Side-chain changes in an antibody Fv designed against a RelE/ParE family toxin

The target is a type II toxin-antitoxin system RelE/ParE family toxin from Bacteroidota.

Target sequence: MGAYKISKECEIDISEIYEYGIEKFGLKQAQEYLIGLHNLFQTLTENSGIGTDASEFYLTLKRFVYKSHMVFYLQSESGIFIVRTLSQKYGLRTSFDIIISKK

Starting Fv, with heavy and light chains each numbered sequentially: VH: EVKLVESGGDLVKPGGSLKLSCAASGFSFSRLAMSWVRQTPDKRLEWVATILSKRKSGYYPDSVKGRFTISRDNAKNTLYLQIDSLKSEDTAIYFCARTFSVIITFYWGQGTSVTVSS VL: DIVMTQSPATLSVTPGDRVSLSCRASQTDRNNLHWYQQKSHESPRLLIKFVKFLQSGIPSRFSGSGSGSDFTLSINSVEPEDVGVYYCQNLSDDRQTFGGGTKLEIK

Computed backbone of the complex, before any changes:
């Protein structure tokens, strides 16, 4: 069983989704949303090909819809790397200029 | 690297007060939720407070609600815990912790010791 | 409130042994259970999130399983560095609840 790794930028994405969910919908709904998101990350690790092509942003990038957000990830030999999790209404182009910059 | 350094623990009498501090570095402190978790002398772990990244008020269990106040200064990358009306059951090591996702506490400081004794 | 019961309280093993640590919730849980390790004179660290998902940087000899109210942390070949106390944690509504811990020691 492979593992997923989450980028530093995506950790902030997820934290912001969680805090927004708490404020808007309450703690229980926010927790359920995030548990489902982590379950999706594991599903993508097991079936990394089910995402759709997102290479217009970065070569080999894939994306998959989770409710009101879009999960962007890269495949690797050891699993997947979750690059970003963004609102579907967000302007995507500028979001990737910063993320692709690795340490 | 992520670094969390607690301070302000002391020996106090029942009914007293303390303010604990946690200096944070190595991550985007102002964009992440933070928590306090304590470990009692019998080695049990107890969550005591969480504060969201840009909020004034925190979340607490009933056992400390009304007596403990979590706060943060994002400009100073510092987390605080004001603990008032101290009881003997508040004796513990208090850890500052970075909260991620669904209240997953995966970076912990070294702790600061609070002893409440008559 | 959910009560988390861990067993055994202490587990004495020989390096290389396969071990299992139990955590039981007083109410059914939905994959909102996490495992932490605390070594002597250190703070806890996350091992496994959401029952079975290994945290980055944690050795693959650790694994998690279970569902509902019964959960297990497994170490398939114990190493001397694994000595410490292991805690399970449940997240429910607006609170975090930890189990009482299992102490793992080498004979």
């Amino acid at each position: 069983m492979g593992a997923y790794k989450i980028s530093k930028e995506c950790e902030i994405d997820i934290s912001e989704i969680y805090e927004y969910g708490i404020e808007k919908f309450g703690l229980k709904q926010a927790q359920e949303y995030l548990i489902g998101l982590h379950n999706l990350f594991q599903t993508l690790t097991e079936n990394s090909g089910i995402g759709t092509d997102a290479s217009e942003f970065y070569l080999t990038l894939k994306r998959f819809v989770y409710k009101s957000h879009m999960v962007f990830y890269l495949q690797s030999e050891s699993g997947i790397f979750i690059v970003r999790t963004l609102s579907q209404k967000y302007g995507l182009r500028t979001s990737f200029d910063i993320i692709i910059s690795k340490k | 690297e992520v670094k969390l350094v607690e301070s302000g623990g002391d020996l106090v009498k029942p009914g007293g007060s303390l303010k604990l501090s946690c200096a944070a570095s190595g991550f985007s402190f102002s964009r992440l939720a933070m928590s306090w978790v304590r470990q009692t002398p019998d080695k049990r772990l107890e969550w005591v407070a969480t504060i969201l990244s840009k909020r004034k008020s925190g979340y607490y269990p009933d056992s400390v609600k009304g007596r403990f106040t979590i706060s943060r200064d994002n400009a100073k990358n510092t987390l605080y815990l004001q603990i008032d009306s101290l009881k003997s059951e508040d004796t513990a090591i208090y850890f500052c912790a970075r909260t991620f996702s669904v209240i997953i506490t995966f970076y912990w400081g070294q702790g600061t010791s609070v002893t409440v004794s008559s | 409130d959910i009560v988390m019961t861990q067993s055994p309280a202490t587990l004495s093993v020989t390096p290389g042994d396969r071990v299992s640590l139990s955590c039981r919730a007083s109410q059914t849980d939905r994959n909102n259970l996490h495992w932490y390790q605390q070594k002597s004179h250190e703070s806890p660290r996350l091992l496994i999130k959401f029952v079975k998902f290994l945290q980055s940087g944690i050795p693959s000899r650790f694994s998690g399983s279970g569902s509902g109210s019964d959960f297990t942390l497994s170490i398939n070949s114990v190493e001397p560095e694994d000595v410490g106390v292991y805690y399970c944690q449940n997240l429910s509504d607006d609170r975090q609840t930890f189990g009482g811990g299992t102490k793992l020691e080498i004979k």

All structures and binding outcomes described here come from computation rather than experiment.

The first mutant combines heavy G58K with light K52R, L54V and D93G, and is predicted to bind more tightly than the starting design. In CDR-L2, light Arg52 forms a salt bridge with target Glu46 that lysine did not, and Val54 grazes target Ala3. Light Gly93 keeps a backbone hydrogen bond with target Gln31, while heavy Lys58 makes no lasting contact. The salt bridge is a plausible source of the gain, though no change is isolated. All four enter the template, the best design so far.

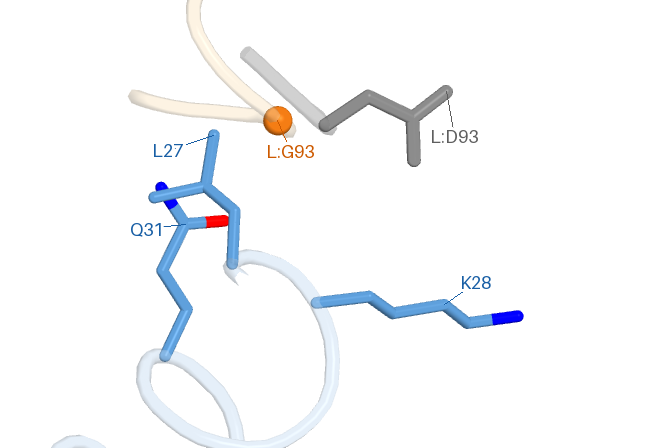
Light D93G near target Leu27, Lys28 and Gln31, with the old side chain gray, the new one orange and target residues blue. Here and below, any dashes link polar atoms that lie close in one sampled model; only those that persist from model to model count as bonds in the text.

With heavy R55Y, S101D and V102L and light G93V, predicted affinity appears lower than the template's. Heavy Tyr55 trades a salt bridge with target Glu23 for packing, although heavy Asp101 still hydrogen bonds to target His38. Heavy Leu102 and light Val93 both lose touch with target Gln31, the latter meeting Leu27 instead. The lost polar contacts may outweigh the added packing.

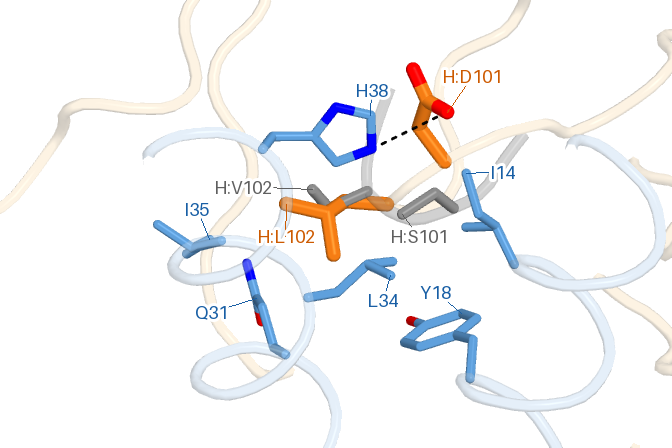
Heavy V102L and S101D with target Ile14, Tyr18, Gln31, Leu34, Ile35 and His38.

Heavy R31I is expected to leave the Fv far less able to bind. In CDR-H1, Arg31 lies against target Ile12, shares a backbone hydrogen bond with Ser15 and pairs with Glu16. Isoleucine keeps only the Ile12 contact, suggesting that hydrophobic packing alone is insufficient here.

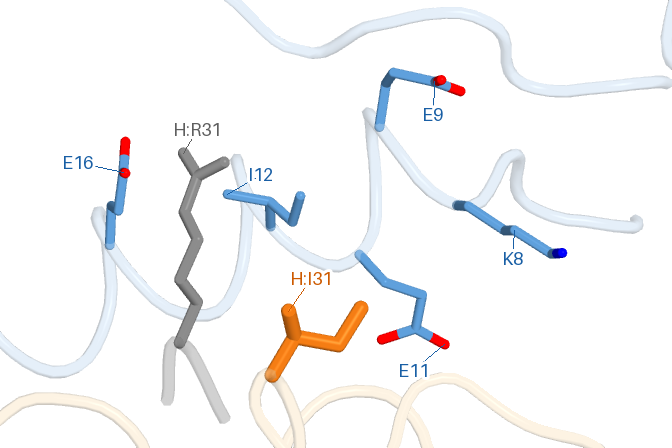
Heavy R31I with target Lys8, Glu9, Glu11, Ile12 and Glu16.

For heavy S53L, the predicted binding outlook is negative. This CDR-H2 serine hydrogen bonds to target Glu19 through both backbone and side chain. Leucine retains the backbone bond and rests against target Ser15 and Glu19, but probably serves the carboxylate less well than a hydroxyl does.

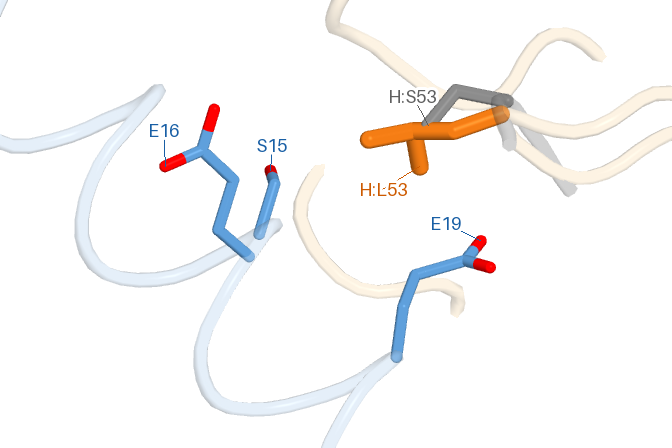
Heavy S53L with target Ser15, Glu16 and Glu19.

Heavy V102G is beneficial for modelled binding and joins the template. In CDR-H3, valine contacts target Tyr18 and Gln31, whereas glycine only brushes Tyr18. Meanwhile, light Phe53 gains contact with target Tyr4 and His38. Removing the side chain may let the loop, and with it the Fv, settle more comfortably.

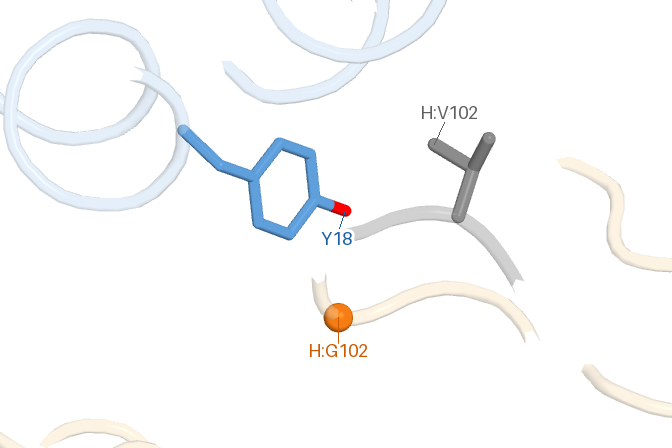
Heavy V102G beside target Tyr18, with the old binder laid onto the new pose.

Heavy R31Y, L32R and S101Y together with light V54I give a far looser predicted binder than the template. Heavy Tyr31, like isoleucine, keeps target Ile12 but loses Ser15 and Glu16. Heavy Arg32 pairs with target Glu11, and heavy Tyr101 leaves target His38 for Ile14, Ser15, Tyr18 and Leu34. The pose shifts, and heavy Phe100 loses target Ile6 and Glu11. The new contacts seemingly cannot repay the displacement of established ones.

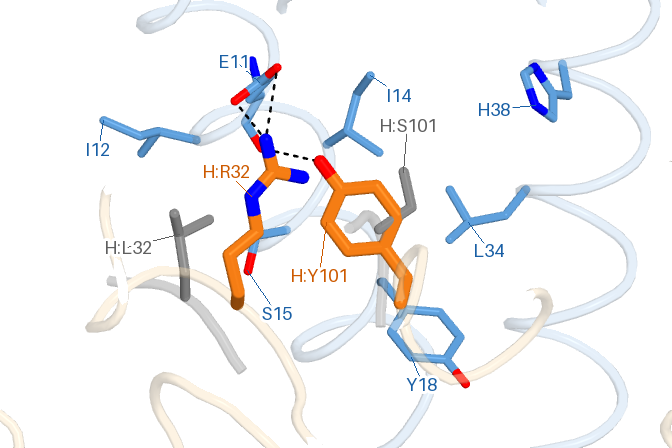
Heavy S101Y and L32R with target Glu11, Ile12, Ile14, Ser15, Tyr18, Leu34 and His38.

The computed affinity of the mutant with heavy L32P and light R52K is far lower. Reverting to light Lys52 removes the salt bridge to target Glu46. Heavy Pro32 loses leucine's faint contacts, and the hydrogen bonds from heavy Arg31 to target Ser15 and heavy Ser101 to target His38 disappear. Proline may distort CDR-H1, but its effect cannot be separated from the reversion.

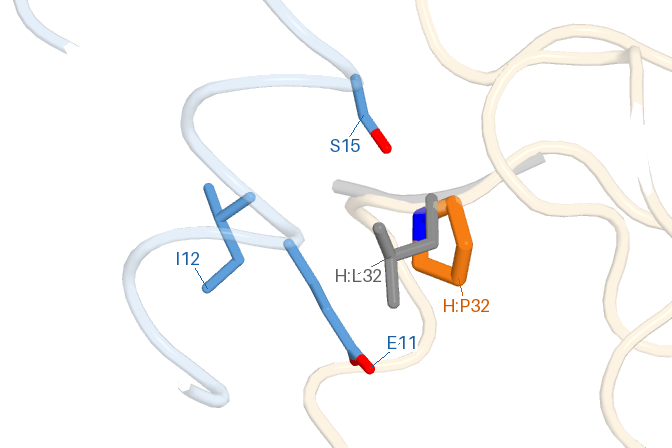
Heavy L32P with target Glu11, Ile12 and Ser15.

Heavy S101T with light R30P, K49E and F50Y is predicted to make the Fv less able to bind. Heavy Thr101 touches target His38 without serine's hydrogen bond. Light Glu49, in the framework, now hydrogen bonds to target Tyr4, while light Pro30 and Tyr50 keep their predecessors' contacts. Elsewhere, heavy Phe100 loses target Ile6 and light Arg52 loses target Glu46, so the cost may be partly indirect.

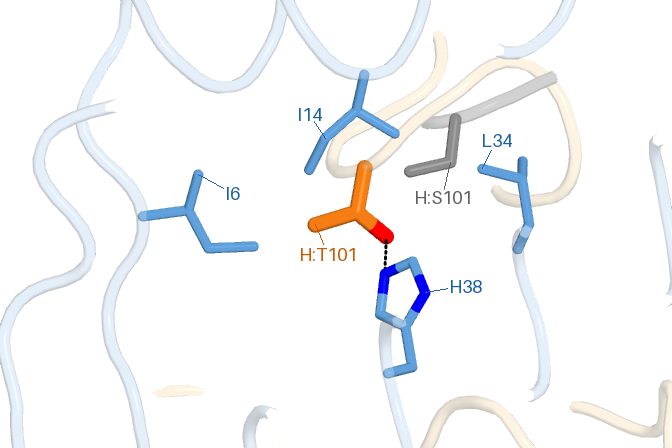
Heavy S101T with target Ile6, Ile14, Leu34 and His38.

The modelled outlook for heavy L32F is about neutral, and the template stands. The ring presses against target Glu11, Ile12 and Ser15, which leucine only skims. However, heavy Lys54 loses a backbone hydrogen bond with target Glu19, and light Phe53 loses target Tyr4 and His38, perhaps cancelling the gain.

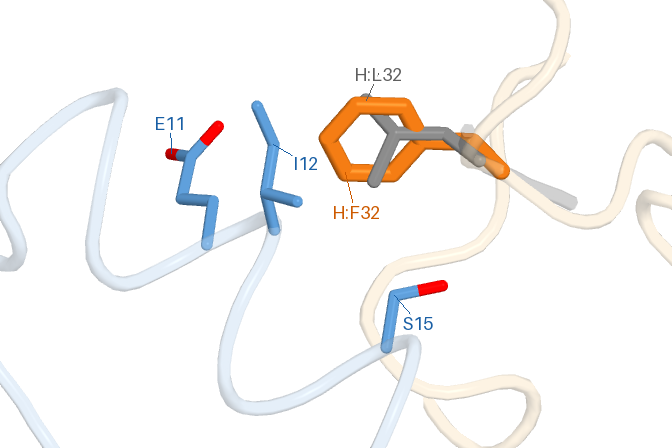
Heavy L32F with target Glu11, Ile12 and Ser15.

Heavy A33E is largely inconsequential for predicted binding and is not kept. Alanine makes only slight contact with target Ser15 and Glu19. Glutamate hydrogen bonds to the former but brings its negative charge near the latter, and these effects may offset each other.

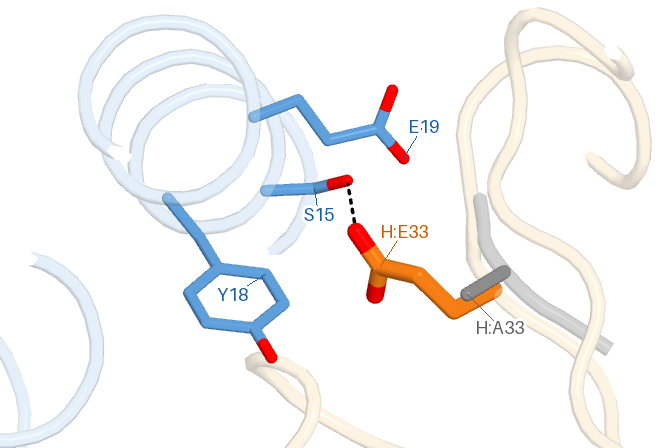
Heavy A33E with target Ser15, Tyr18 and Glu19.

Combining heavy L52F and F100I with light L91Q and D94S yields a much looser binder in the model. Heavy Phe52 adds contact with target Ile22, and light Gln91 hydrogen bonds to target Tyr18 and Gln31. Heavy Ile100, however, loses target Ile6 and scarcely reaches Glu11. The links from heavy Arg31, Arg98 and Ser101 to target Ser15, Glu11 and His38, respectively, also vanish. The aromatic ring may therefore help position its neighbours.

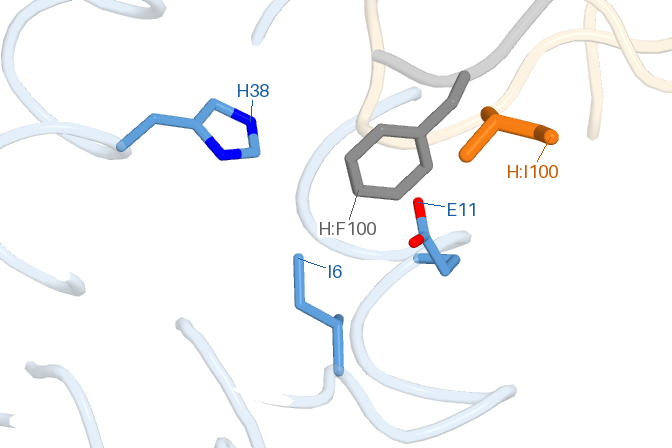
Heavy F100I with target Ile6, Glu11 and His38.

With heavy R31H and I103L, predicted affinity seems about the same, and neither is retained. Heavy Leu103 moves from target Tyr18 to Gln31 and Leu34. Heavy His31 gives up the salt bridge to target Glu16 but, unlike isoleucine or tyrosine, preserves the Ser15 hydrogen bond. That bond may matter more than the charge pair, unless Leu103 is masking a loss.

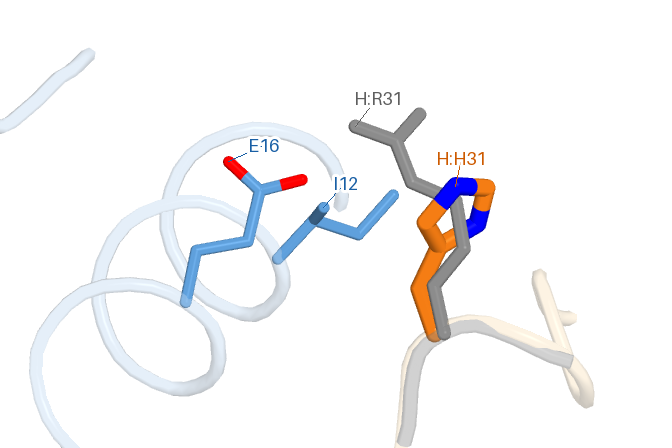
Heavy R31H with target Ile12 and Glu16.

Heavy I103N with light F53S is expected to leave the Fv better able to bind, and both enter the template. Heavy Asn103 lies against target Leu34 instead of Tyr18. Light Ser53 gives up the ring's contacts with target His38 and Asn39, keeps Tyr4 and hydrogen bonds to Gln42, which light Arg52 now also touches. A small hydroxyl may suit this polar stretch of helix, although either change could be responsible.

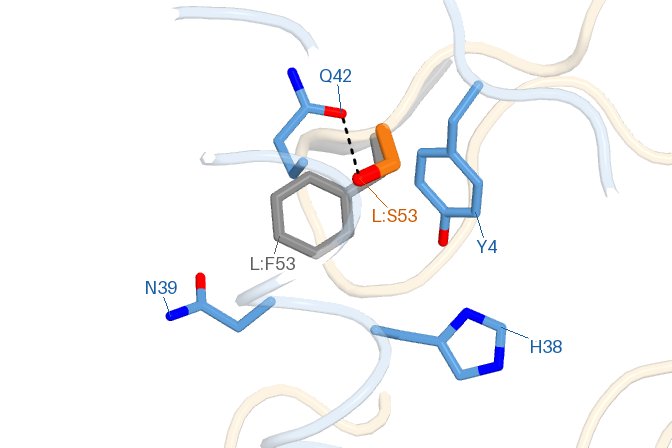
Light F53S with target Tyr4, His38, Asn39 and Gln42.

The predicted outlook for heavy A33I with light R30A, N32H and G93I is negative. Heavy Ile33 meets target Tyr18 and Glu19, and light His32 keeps target Ile35. Light Ala30 sheds an unfavorable approach to target Lys28, but also a salt bridge to Glu32. Light Ile93 exchanges the backbone bond with target Gln31 for contact with Tyr18 and Leu27. Again, packing appears to be poor compensation for polar bonds.

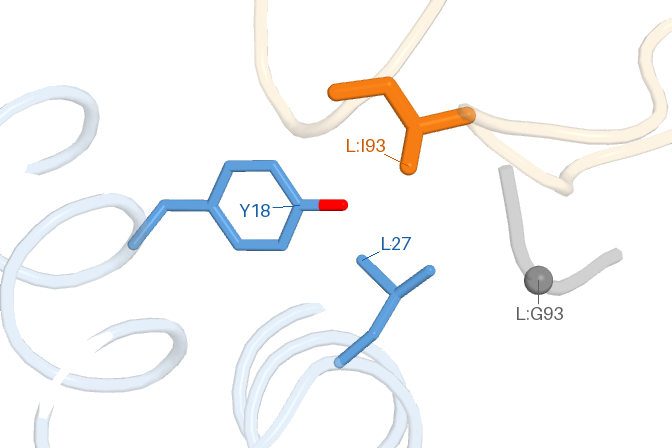
Light G93I with target Tyr18 and Leu27, with the old binder laid onto the new pose.

Heavy S28V, L32S and F100V together with light G93S are harmful to computed binding. Heavy Val28 sits closer against target Ile12, heavy Ser32 loses leucine's slight contacts, and light Ser93 preserves the bond with target Gln31. Heavy Val100 loses target Ile6 and His38 and only brushes Glu11. As with isoleucine, the missing ring is a likely, though unisolated, cause.

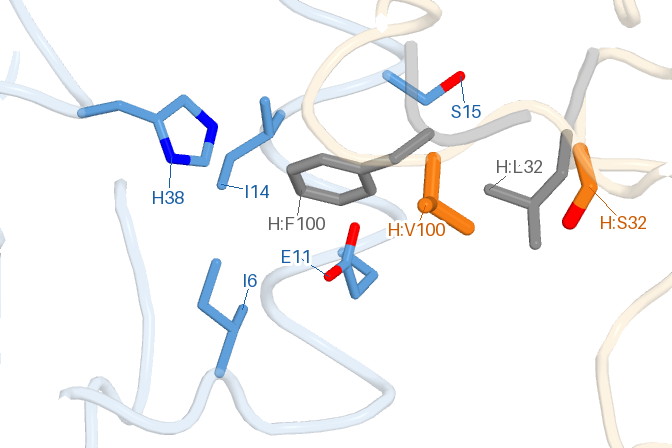
Heavy F100V and L32S with target Ile6, Glu11, Ile14, Ser15 and His38.

The best design overall carries heavy G58K, V102G and I103N and light K52R, F53S, L54V and D93G. It has a confidently modelled interface and is predicted to bind far better than the starting Fv.

Final sequence: VH: EVKLVESGGDLVKPGGSLKLSCAASGFSFSRLAMSWVRQTPDKRLEWVATILSKRKSKYYPDSVKGRFTISRDNAKNTLYLQIDSLKSEDTAIYFCARTFSGNITFYWGQGTSVTVSS VL: DIVMTQSPATLSVTPGDRVSLSCRASQTDRNNLHWYQQKSHESPRLLIKFVRSVQSGIPSRFSGSGSGSDFTLSINSVEPEDVGVYYCQNLSGDRQTFGGGTKLEIK

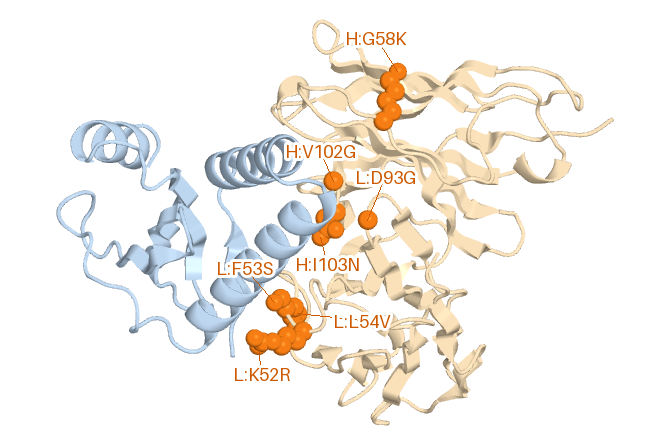
The final complex, with the target pale blue, the binder pale orange and side chains that differ from the start as orange spheres.

On the heavy chain, the predictions favor polar partners for the target helix spanning Glu11 to Glu19: Arg98 for Glu11, Ser53 for Glu19, and arginine, or possibly histidine, at position 31 to preserve the Ser15 bond. In CDR-H3, they favor aromatic Phe100 against target Ile6, Glu11 and His38, followed by Ser101 and Gly102.

On the light chain, the favored design places Phe50 against target Ile35 and His38, with Arg30 and Arg52 reaching target Glu32 and Glu46. Ser53 hydrogen bonds to target Gln42, and Gly93 keeps the backbone bond with target Gln31. These preferences rest on retained contacts and combined changes, so they are less certain.

The predictions most directly disfavor hydrophobic replacements of heavy Arg31 and Ser53. More tentatively, they disfavor proline at heavy 32, aliphatic residues at heavy 100 and β-branched ones at light 93. Throughout, added packing is not expected to help when it costs an established hydrogen bond or salt bridge.